Biochemist: The target is SoxS, a transcriptional regulator of the superoxide response in Enterobacterales, and the binder is an 80-residue minibinder.

Target sequence: MSHQEIINTLTAWIDEHIDQPMNIDVVAKKSGYSKWYLQRMFRTVKRQTLGEYIRQRRLLMAAEALRTTERPIFDIAMDYGYVSQQTFSRVFRREFDRTPTDYRQSA

Starting design: SLSNEELFEILKRILNAERREAKEKIDEEYGRDIEEALKEGSGEDSAKEIADILKEYISRIREIDEIYSEEIKEIRKQLQ

Co-folded model of the target and the binder:
């Protein structure tokens, strides 16, 4: 199996479980690969670290939840692993240049 | 032809440059976050937010250092 095929399988699994605890230790245990080998594959295939990928995916899925549901912003932030709504709003604004509330209203 | 020692030093320099670049991006992101928190300027709320920002910053920096330190160690082992 090529590195690209391995990473495609792992990222699909990460996306399915993104609302659960997720980090390099969890992925290494699931996949049977060493942490070093996972990070090397991720850098070569995705040009980013696994941690950066997970953070990006959580933020994108939170953005989709803002557009597709009426769930309270607090609940969305907690579901995607943010320690507080304030932290979520800060990270969201840094990435999308608008608050979660503004982003939802513009949808 | 490069010796294994020479190759290791070249790869280490490349990895350390990547590490530095990754940290600079993190510094810029969190520097902006801190500046914004200071401008919003409610004493206790601002201090709490800054502490949360710094905690997250330290965690991100540690993650980068762990990744690159481990990569350098593994390359050294492969070239022995």
């Amino acid at each position: 199996m090529s590195h690209q095929e391995i990473i495609n399988t792992l990222t699909a699994w990460i996306d399915e479980h993104i609302d659960q605890p997720m980090n390099i230790d969890v992925v290494a245990k699931k996949s049977g690969y060493s942490k070093w080998y996972l990070q090397r594959m991720f850098r070569t295939v995705k040009r980013q670290t696994l941690g950066e990928y997970i953070r990006q995916r959580r933020l994108l899925m939170a953005a989709e939840a803002l557009r597709t549901t009426e769930r309270p912003i607090f609940d969305i932030a907690m579901d995607y692993g943010y320690v507080s709504q304030q932290t979520f709003s800060r990270v969201f604004r840094r990435e999308f240049d608008r608050t979660p509330t503004d982003y939802r209203q513009s949808a | 032809s490069l010796s294994n020692e020479e190759l290791f030093e070249i790869l280490k320099r490349i990895l350390n440059a990547e590490r530095r670049e990754a940290k600079e991006k993190i510094d810029e992101e969190y520097g902006r976050d801190i500046e914004e928190a200071l401008k919003e300027g409610s004493g206790e709320d601002s201090a709490k937010e800054i502490a949360d920002i710094l905690k997250e910053y330290i965690s991100r920096i540690r993650e980068i250092d762990e990744i690159y330190s481990e990569e350098i160690k593994e390359i050294r082992k492969q070239l022995q």

How does the binder sit?

Structural biologist: The structures and binding changes we discuss are a model's predictions, not observations. Two binder helices lie across an arginine-rich surface. From helix 1, Glu18 forms a salt bridge with target Arg43, Asp33 with target Arg90 and Arg94, and Glu36 with target Arg93. From helix 2, Glu56 pairs with target Arg90, Glu63 with target Arg55, and Glu71 with target Arg40 and Arg43. Binder Ile53 rests against target Arg90, Ile67 against target Gln39 and Thr49, and Glu71 and Glu74 against target Trp36.

Biochemist: Taking this as the parent sequence, what does Ala22Tyr do?

Structural biologist: Predicted affinity increases. The alanine in helix 1 makes no lasting contact, whereas the tyrosine reaches Thr49 in a target loop. The larger ring probably covers surface that a methyl group cannot. This variant becomes the parent sequence.

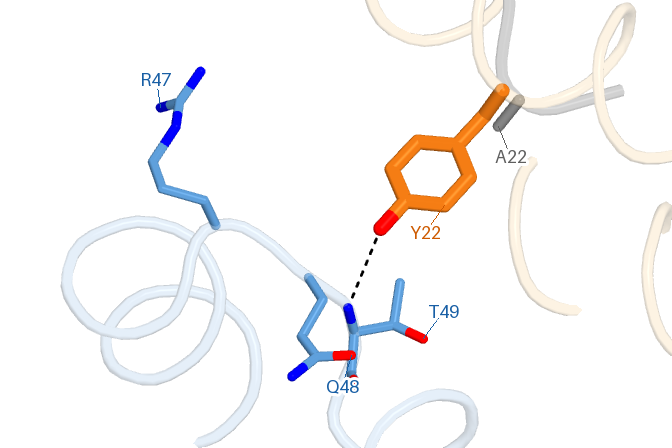
Ala22Tyr beside target Arg47, Gln48 and Thr49, with the old side chain in gray, the new one in orange and target residues in blue. Throughout, dashed lines are the polar contacts of just the one model drawn; some don't hold up in repeat predictions, and the text doesn't count them.

Biochemist: What about Glu40Ala with Asp52Thr?

Structural biologist: The pair is predicted to be neutral and is not kept. Glu40 in helix 1 only grazes target Arg93, and alanine loses that touch. In helix 2, Thr52 brushes target Thr87, as the aspartate does, and also Arg90. Binder Glu49 gains a salt bridge to target Arg90, which may offset any loss.

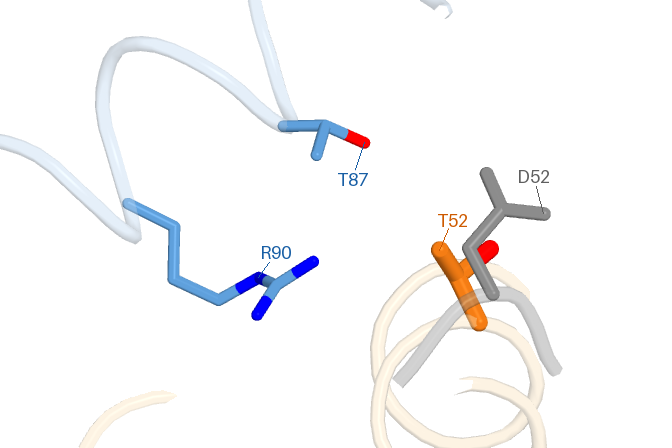
Asp52Thr with target Thr87 and Arg90.

Biochemist: And Tyr22Ser together with Asp33Tyr?

Structural biologist: Predicted affinity is lower, so the parent sequence stays. Ser22 gives up the packing on target Thr49. Tyr33 lies against target Arg90, Val91 and Arg94 but cannot form the aspartate's salt bridges. The binder shifts, and its Glu36 and Glu40 take over target Arg90 from Ile53 and Glu56. Either substitution could be responsible.

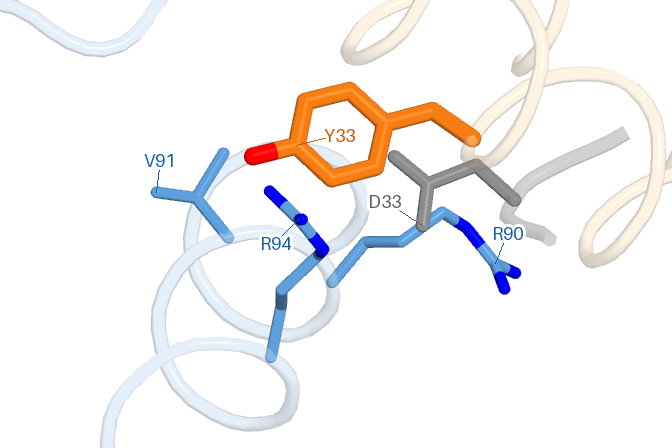
Asp33Tyr with target Arg90, Val91 and Arg94.

Biochemist: How do Arg60Gln, Glu70Met and Glu74Ile fare together?

Structural biologist: They are strongly disfavored by the calculation and are dropped. All three lie in helix 2. In the parent sequence, Arg60 sits near the like charges of target Arg55 and Arg94, but it also packs against Arg55 and pairs with target Glu52. Glu74 rests on target Trp36, which Glu70 skims. The variant has no reliable placement, so its contacts cannot tell us which loss matters.

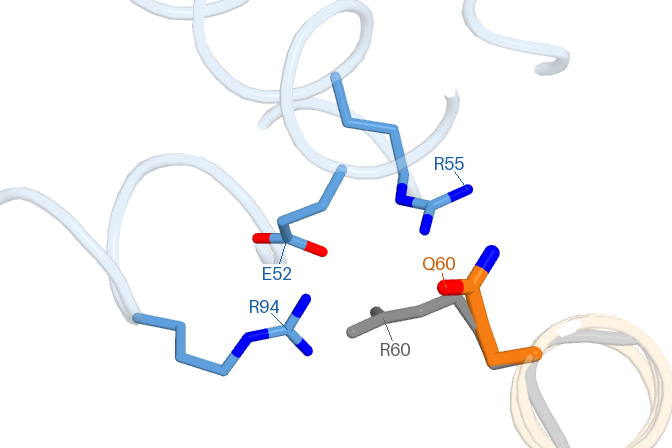
Arg60Gln, superposed on the parent's pose, with target Glu52, Arg55 and Arg94.

Biochemist: What happens with Ile67Leu?

Structural biologist: It is expected to reduce affinity, and isoleucine stays. Ile67 in helix 2 touches both Gln39 and Thr49 of the target, while leucine keeps only Gln39. Binder Glu71 also loses its hydrogen bond to target Trp36. The two side chains are isomers, so the position of the branch seems to govern the fit.

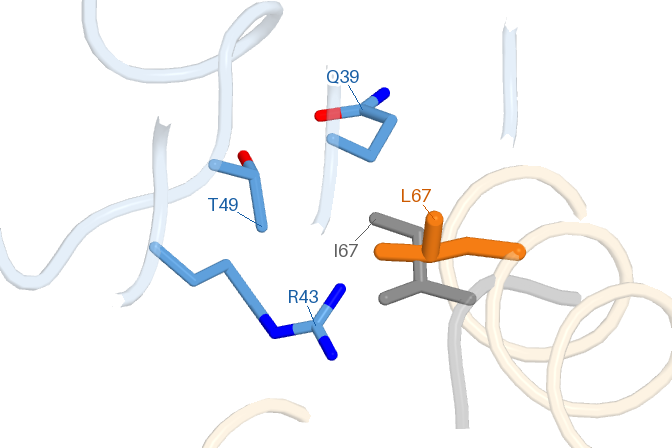
Ile67Leu with target Gln39, Arg43 and Thr49.

Biochemist: And Ile58Glu?

Structural biologist: Predicted affinity is about the same, and the substitution is not kept. Neither side chain at this helix 2 position engages the target, so the added negative charge has no partner there.

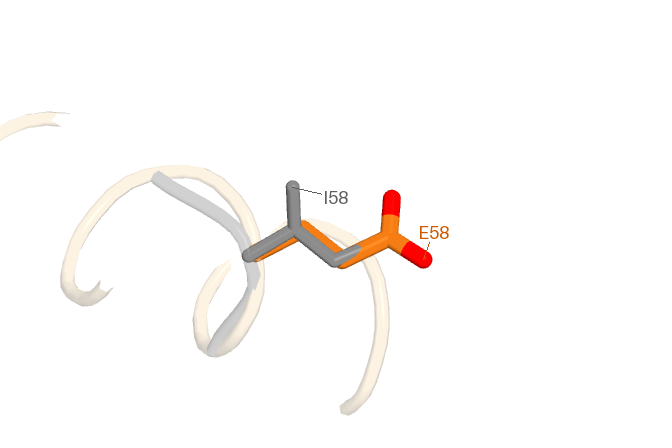
Ile58Glu, with no target residue close enough to draw.

Biochemist: What does Asp45Ala do?

Structural biologist: It is predicted to be neutral, leaving the parent sequence as it is. This helix 2 position has no stable target contact as either aspartate or alanine, so removing the charge breaks no pairing across the interface.

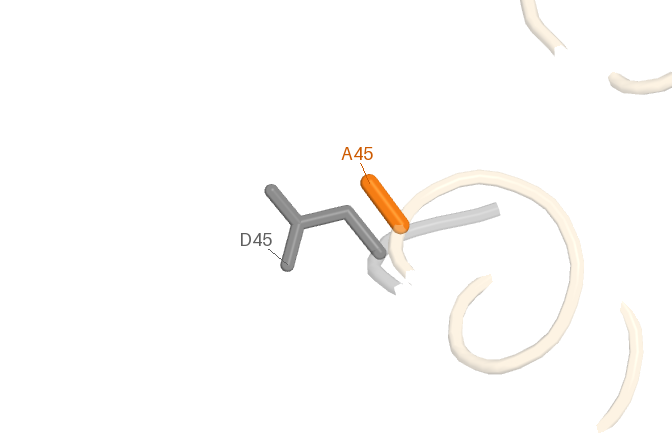
Asp45Ala, with no target residue within drawing range.

Biochemist: How about Glu29Gln?

Structural biologist: Predicted affinity hardly changes, and glutamate stays. Both side chains reach from helix 1 to lie against target Arg94, which suggests that this contact depends more on packing than on charge.

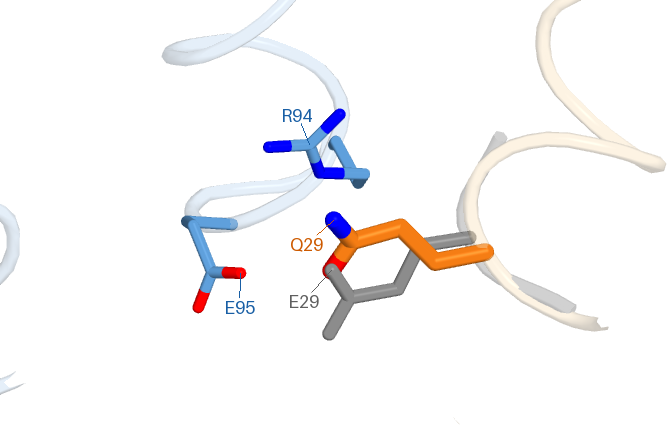
Glu29Gln with target Arg94 and Glu95.

Biochemist: What comes of combining Glu29Met, Asp52Val and Gln78Ile?

Structural biologist: The combination is predicted to be beneficial and becomes the parent sequence. Met29 still packs against target Arg94, whose aliphatic stem may suit a flexible nonpolar partner. Val52 lightly touches target Thr87 and now Arg90, while Ile78, at the end of helix 2, loses the glutamine's faint contact with target Trp36.

Elsewhere, binder Asp33 gains packing on target Arg94, and binder Tyr68 packs against and hydrogen-bonds to target Arg43, although binder Glu71 loses its hydrogen bond to target Trp36. The new contacts may explain the gain, but no single substitution can be credited.

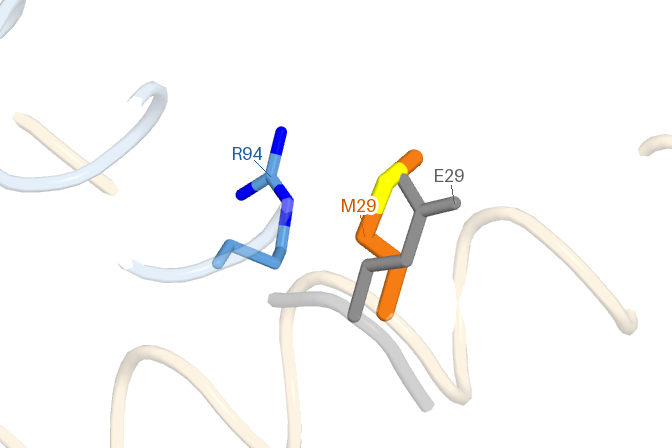
Glu29Met with target Arg94.

Biochemist: And Glu36Gln with Asp45Ala?

Structural biologist: Predicted affinity is higher, and both are carried forward. By now Glu36 has no persistent target contact, and neither do Gln36, Asp45 or Ala45. Binder Glu71 gains packing on target Arg40, but the contacts offer no direct explanation. The earlier neutral prediction for Asp45Ala hints at a role for Gln36, though that comes from a different parent sequence.

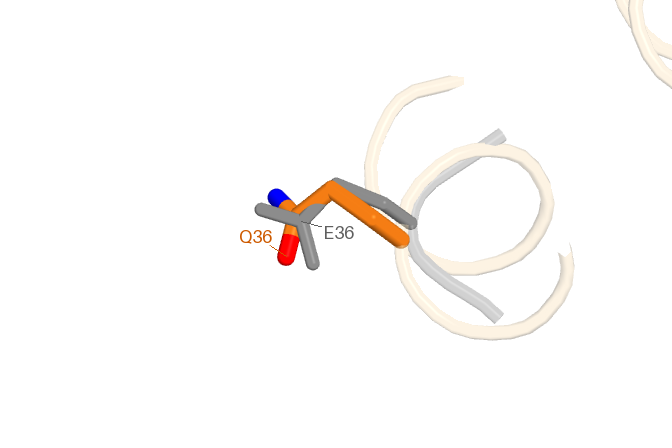
Glu36Gln, with no target residue near enough to show.

Biochemist: What about Tyr30Lys plus Glu40Asp?

Structural biologist: Predicted affinity decreases, so neither is kept. In helix 1, Tyr30 brushes target Arg90 and Arg94, and lysine loses those contacts while adding positive charge near a positive surface. Glu40 now forms a salt bridge with target Arg93, which aspartate preserves. Binder Tyr57 gains a hydrogen bond to target Arg94, but binder Arg60 also comes close to that like charge. The lysine is a plausible cause, though it is not tested alone.

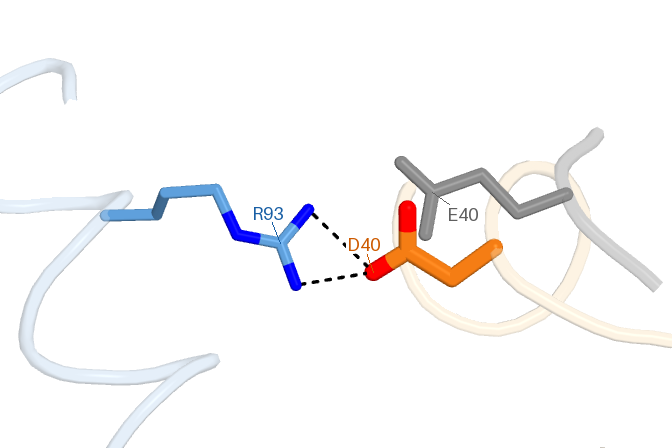
Glu40Asp with target Arg93.

Biochemist: How does the variant with Glu49Phe, Arg60Asn and Glu63Asp compare?

Structural biologist: Predicted affinity is much lower, and it is set aside. In the parent's helix 2, Glu49 skims target Gln86 and Arg90, Arg60 packs against target Arg55, and Glu63 forms a salt bridge with that same arginine. Shorter side chains at 60 and 63 might fail to reach it, but the model cannot place this variant with confidence.

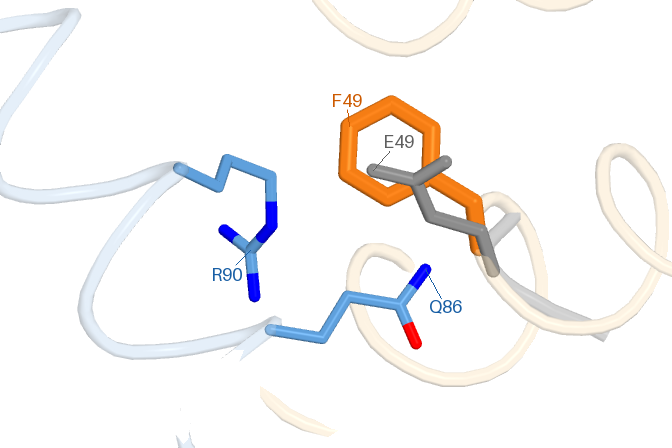
Glu49Phe, overlaid on the parent's pose, with target Gln86 and Arg90.

Biochemist: What does Ala37Thr do?

Structural biologist: The calculation is indifferent to it, so alanine stays. Threonine just reaches target Arg90 from helix 1, where alanine makes no regular contact. Binder Glu49 gains a hydrogen bond to target Thr87, and binder Val52 packs on target Val83, yet these additions bring no clear predicted benefit.

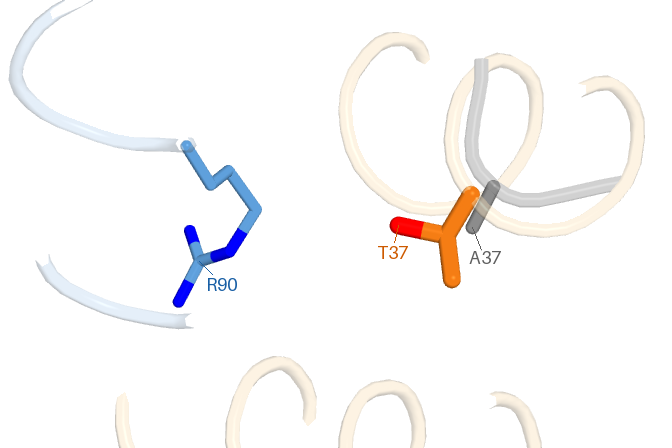
Ala37Thr with target Arg90.

Biochemist: And Asp33Glu with Glu70Tyr?

Structural biologist: The pair is predicted to be strongly deleterious and is not kept. Glu33 retains the packing and salt bridges with target Arg90 and Arg94, and Tyr70 packs on target Trp36, which the glutamate only grazes. However, binder Glu74 loses Trp36, binder Glu18 loses a salt bridge to target Arg40, and binder Tyr68 loses its hydrogen bond to target Arg43. The new ring may crowd this end, or the longer acid may nudge the whole binder.

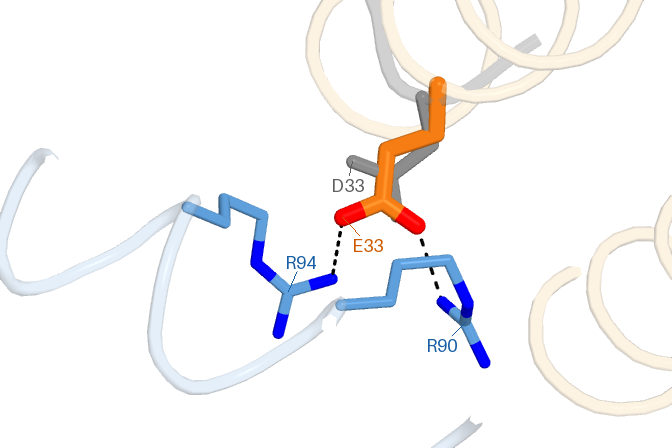
Asp33Glu with target Arg90 and Arg94.

Biochemist: What happens with Ile64Ala?

Structural biologist: It is expected to reduce affinity sharply, so isoleucine stays. Ile64 in helix 2 makes only glancing contact with target Thr49, and alanine makes none that lasts. But binder Tyr22 and Tyr68, both against target Arg43 in the parent sequence, lose that contact, and Tyr22 packs on target Glu52 instead. I infer that the isoleucine's bulk holds these tyrosines in position.

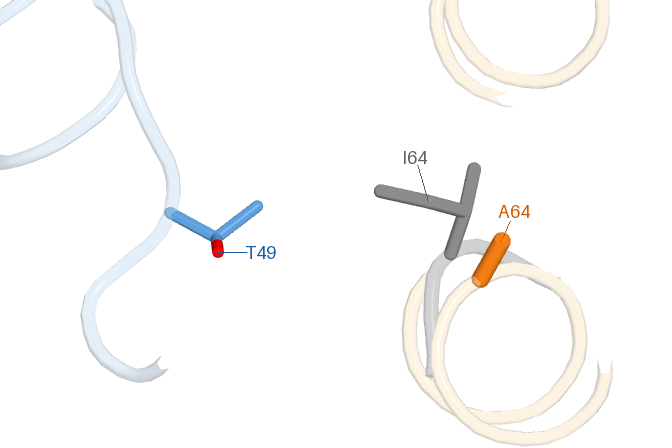
Ile64Ala with target Thr49.

Biochemist: And Glu49Asp with Glu63Met?

Structural biologist: Predicted affinity decreases greatly, and the parent sequence stands. Aspartate shortens a side chain that only brushes target Gln86 and Arg90, while methionine removes the charge that pairs with target Arg55. Losing that salt bridge seems the likelier cause, but the substitutions come together and the variant has no trustworthy pose.

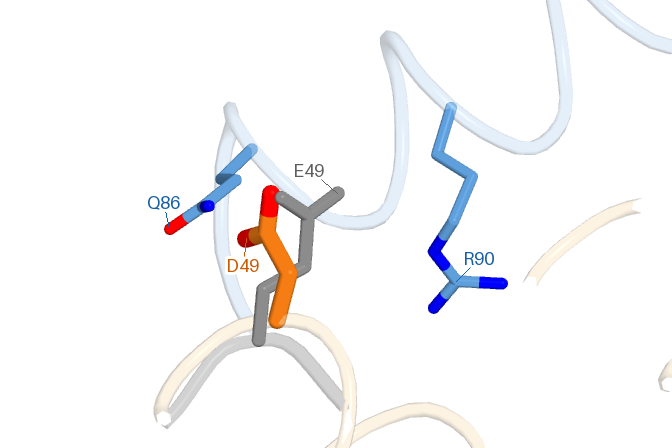
Glu49Asp, placed on the parent's pose, with target Gln86 and Arg90.

Biochemist: Which design is best overall?

Structural biologist: The one carrying Ala22Tyr, Glu29Met, Glu36Gln, Asp45Ala, Asp52Val and Gln78Ile. Its predicted affinity is far higher than the starting design's, and its interface is modelled with confidence. In that model, binder Ile78 also packs against target Trp36.

Final design: SLSNEELFEILKRILNAERREYKEKIDEMYGRDIEQALKEGSGEASAKEIAVILKEYISRIREIDEIYSEEIKEIRKILQ

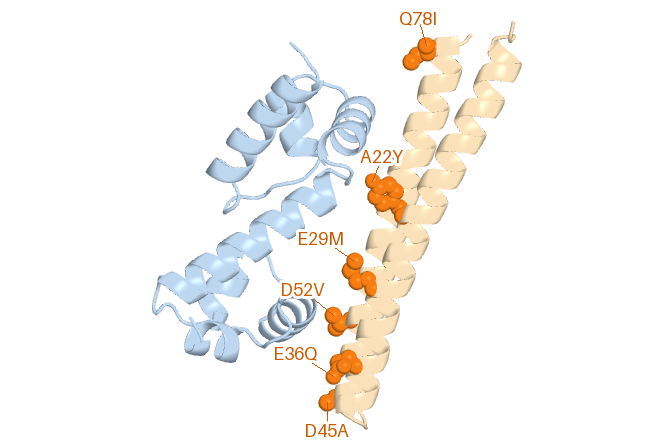
The whole final complex, with the target in pale blue, the binder in pale orange and side chains that differ from the start as orange spheres.

Biochemist: So what does this target want from a binder?

Structural biologist: The predictions favor acids placed to meet its arginines: binder Asp33 for target Arg90 and Arg94, Glu56 for Arg90, Glu40 for Arg93, Glu63 for Arg55, Glu18 for Arg40, and Glu71 for Arg40 and Arg43. Acids without a steady partner, as at binder positions 36 and 45, appear dispensable.

They also favor close packing among those charges. Binder Tyr22 and Tyr68 meet target Arg43, apparently supported by a bulky Ile64, and the branching of binder Ile67 fits target Gln39 and Thr49. Binder Ile53 and Met29 lie against target Arg90 and Arg94 respectively, though position 29 also accepts polar side chains. Binder Glu71, Glu74 and Ile78 cover target Trp36.

The predictions argue against alanine at binder position 64 and leucine at 67. Every variant that replaces binder Asp33, Arg60, Glu63 or Glu70 is also disfavored, although always alongside other substitutions. The cautious course is to keep these, including Arg60 despite its positive neighbors on the target.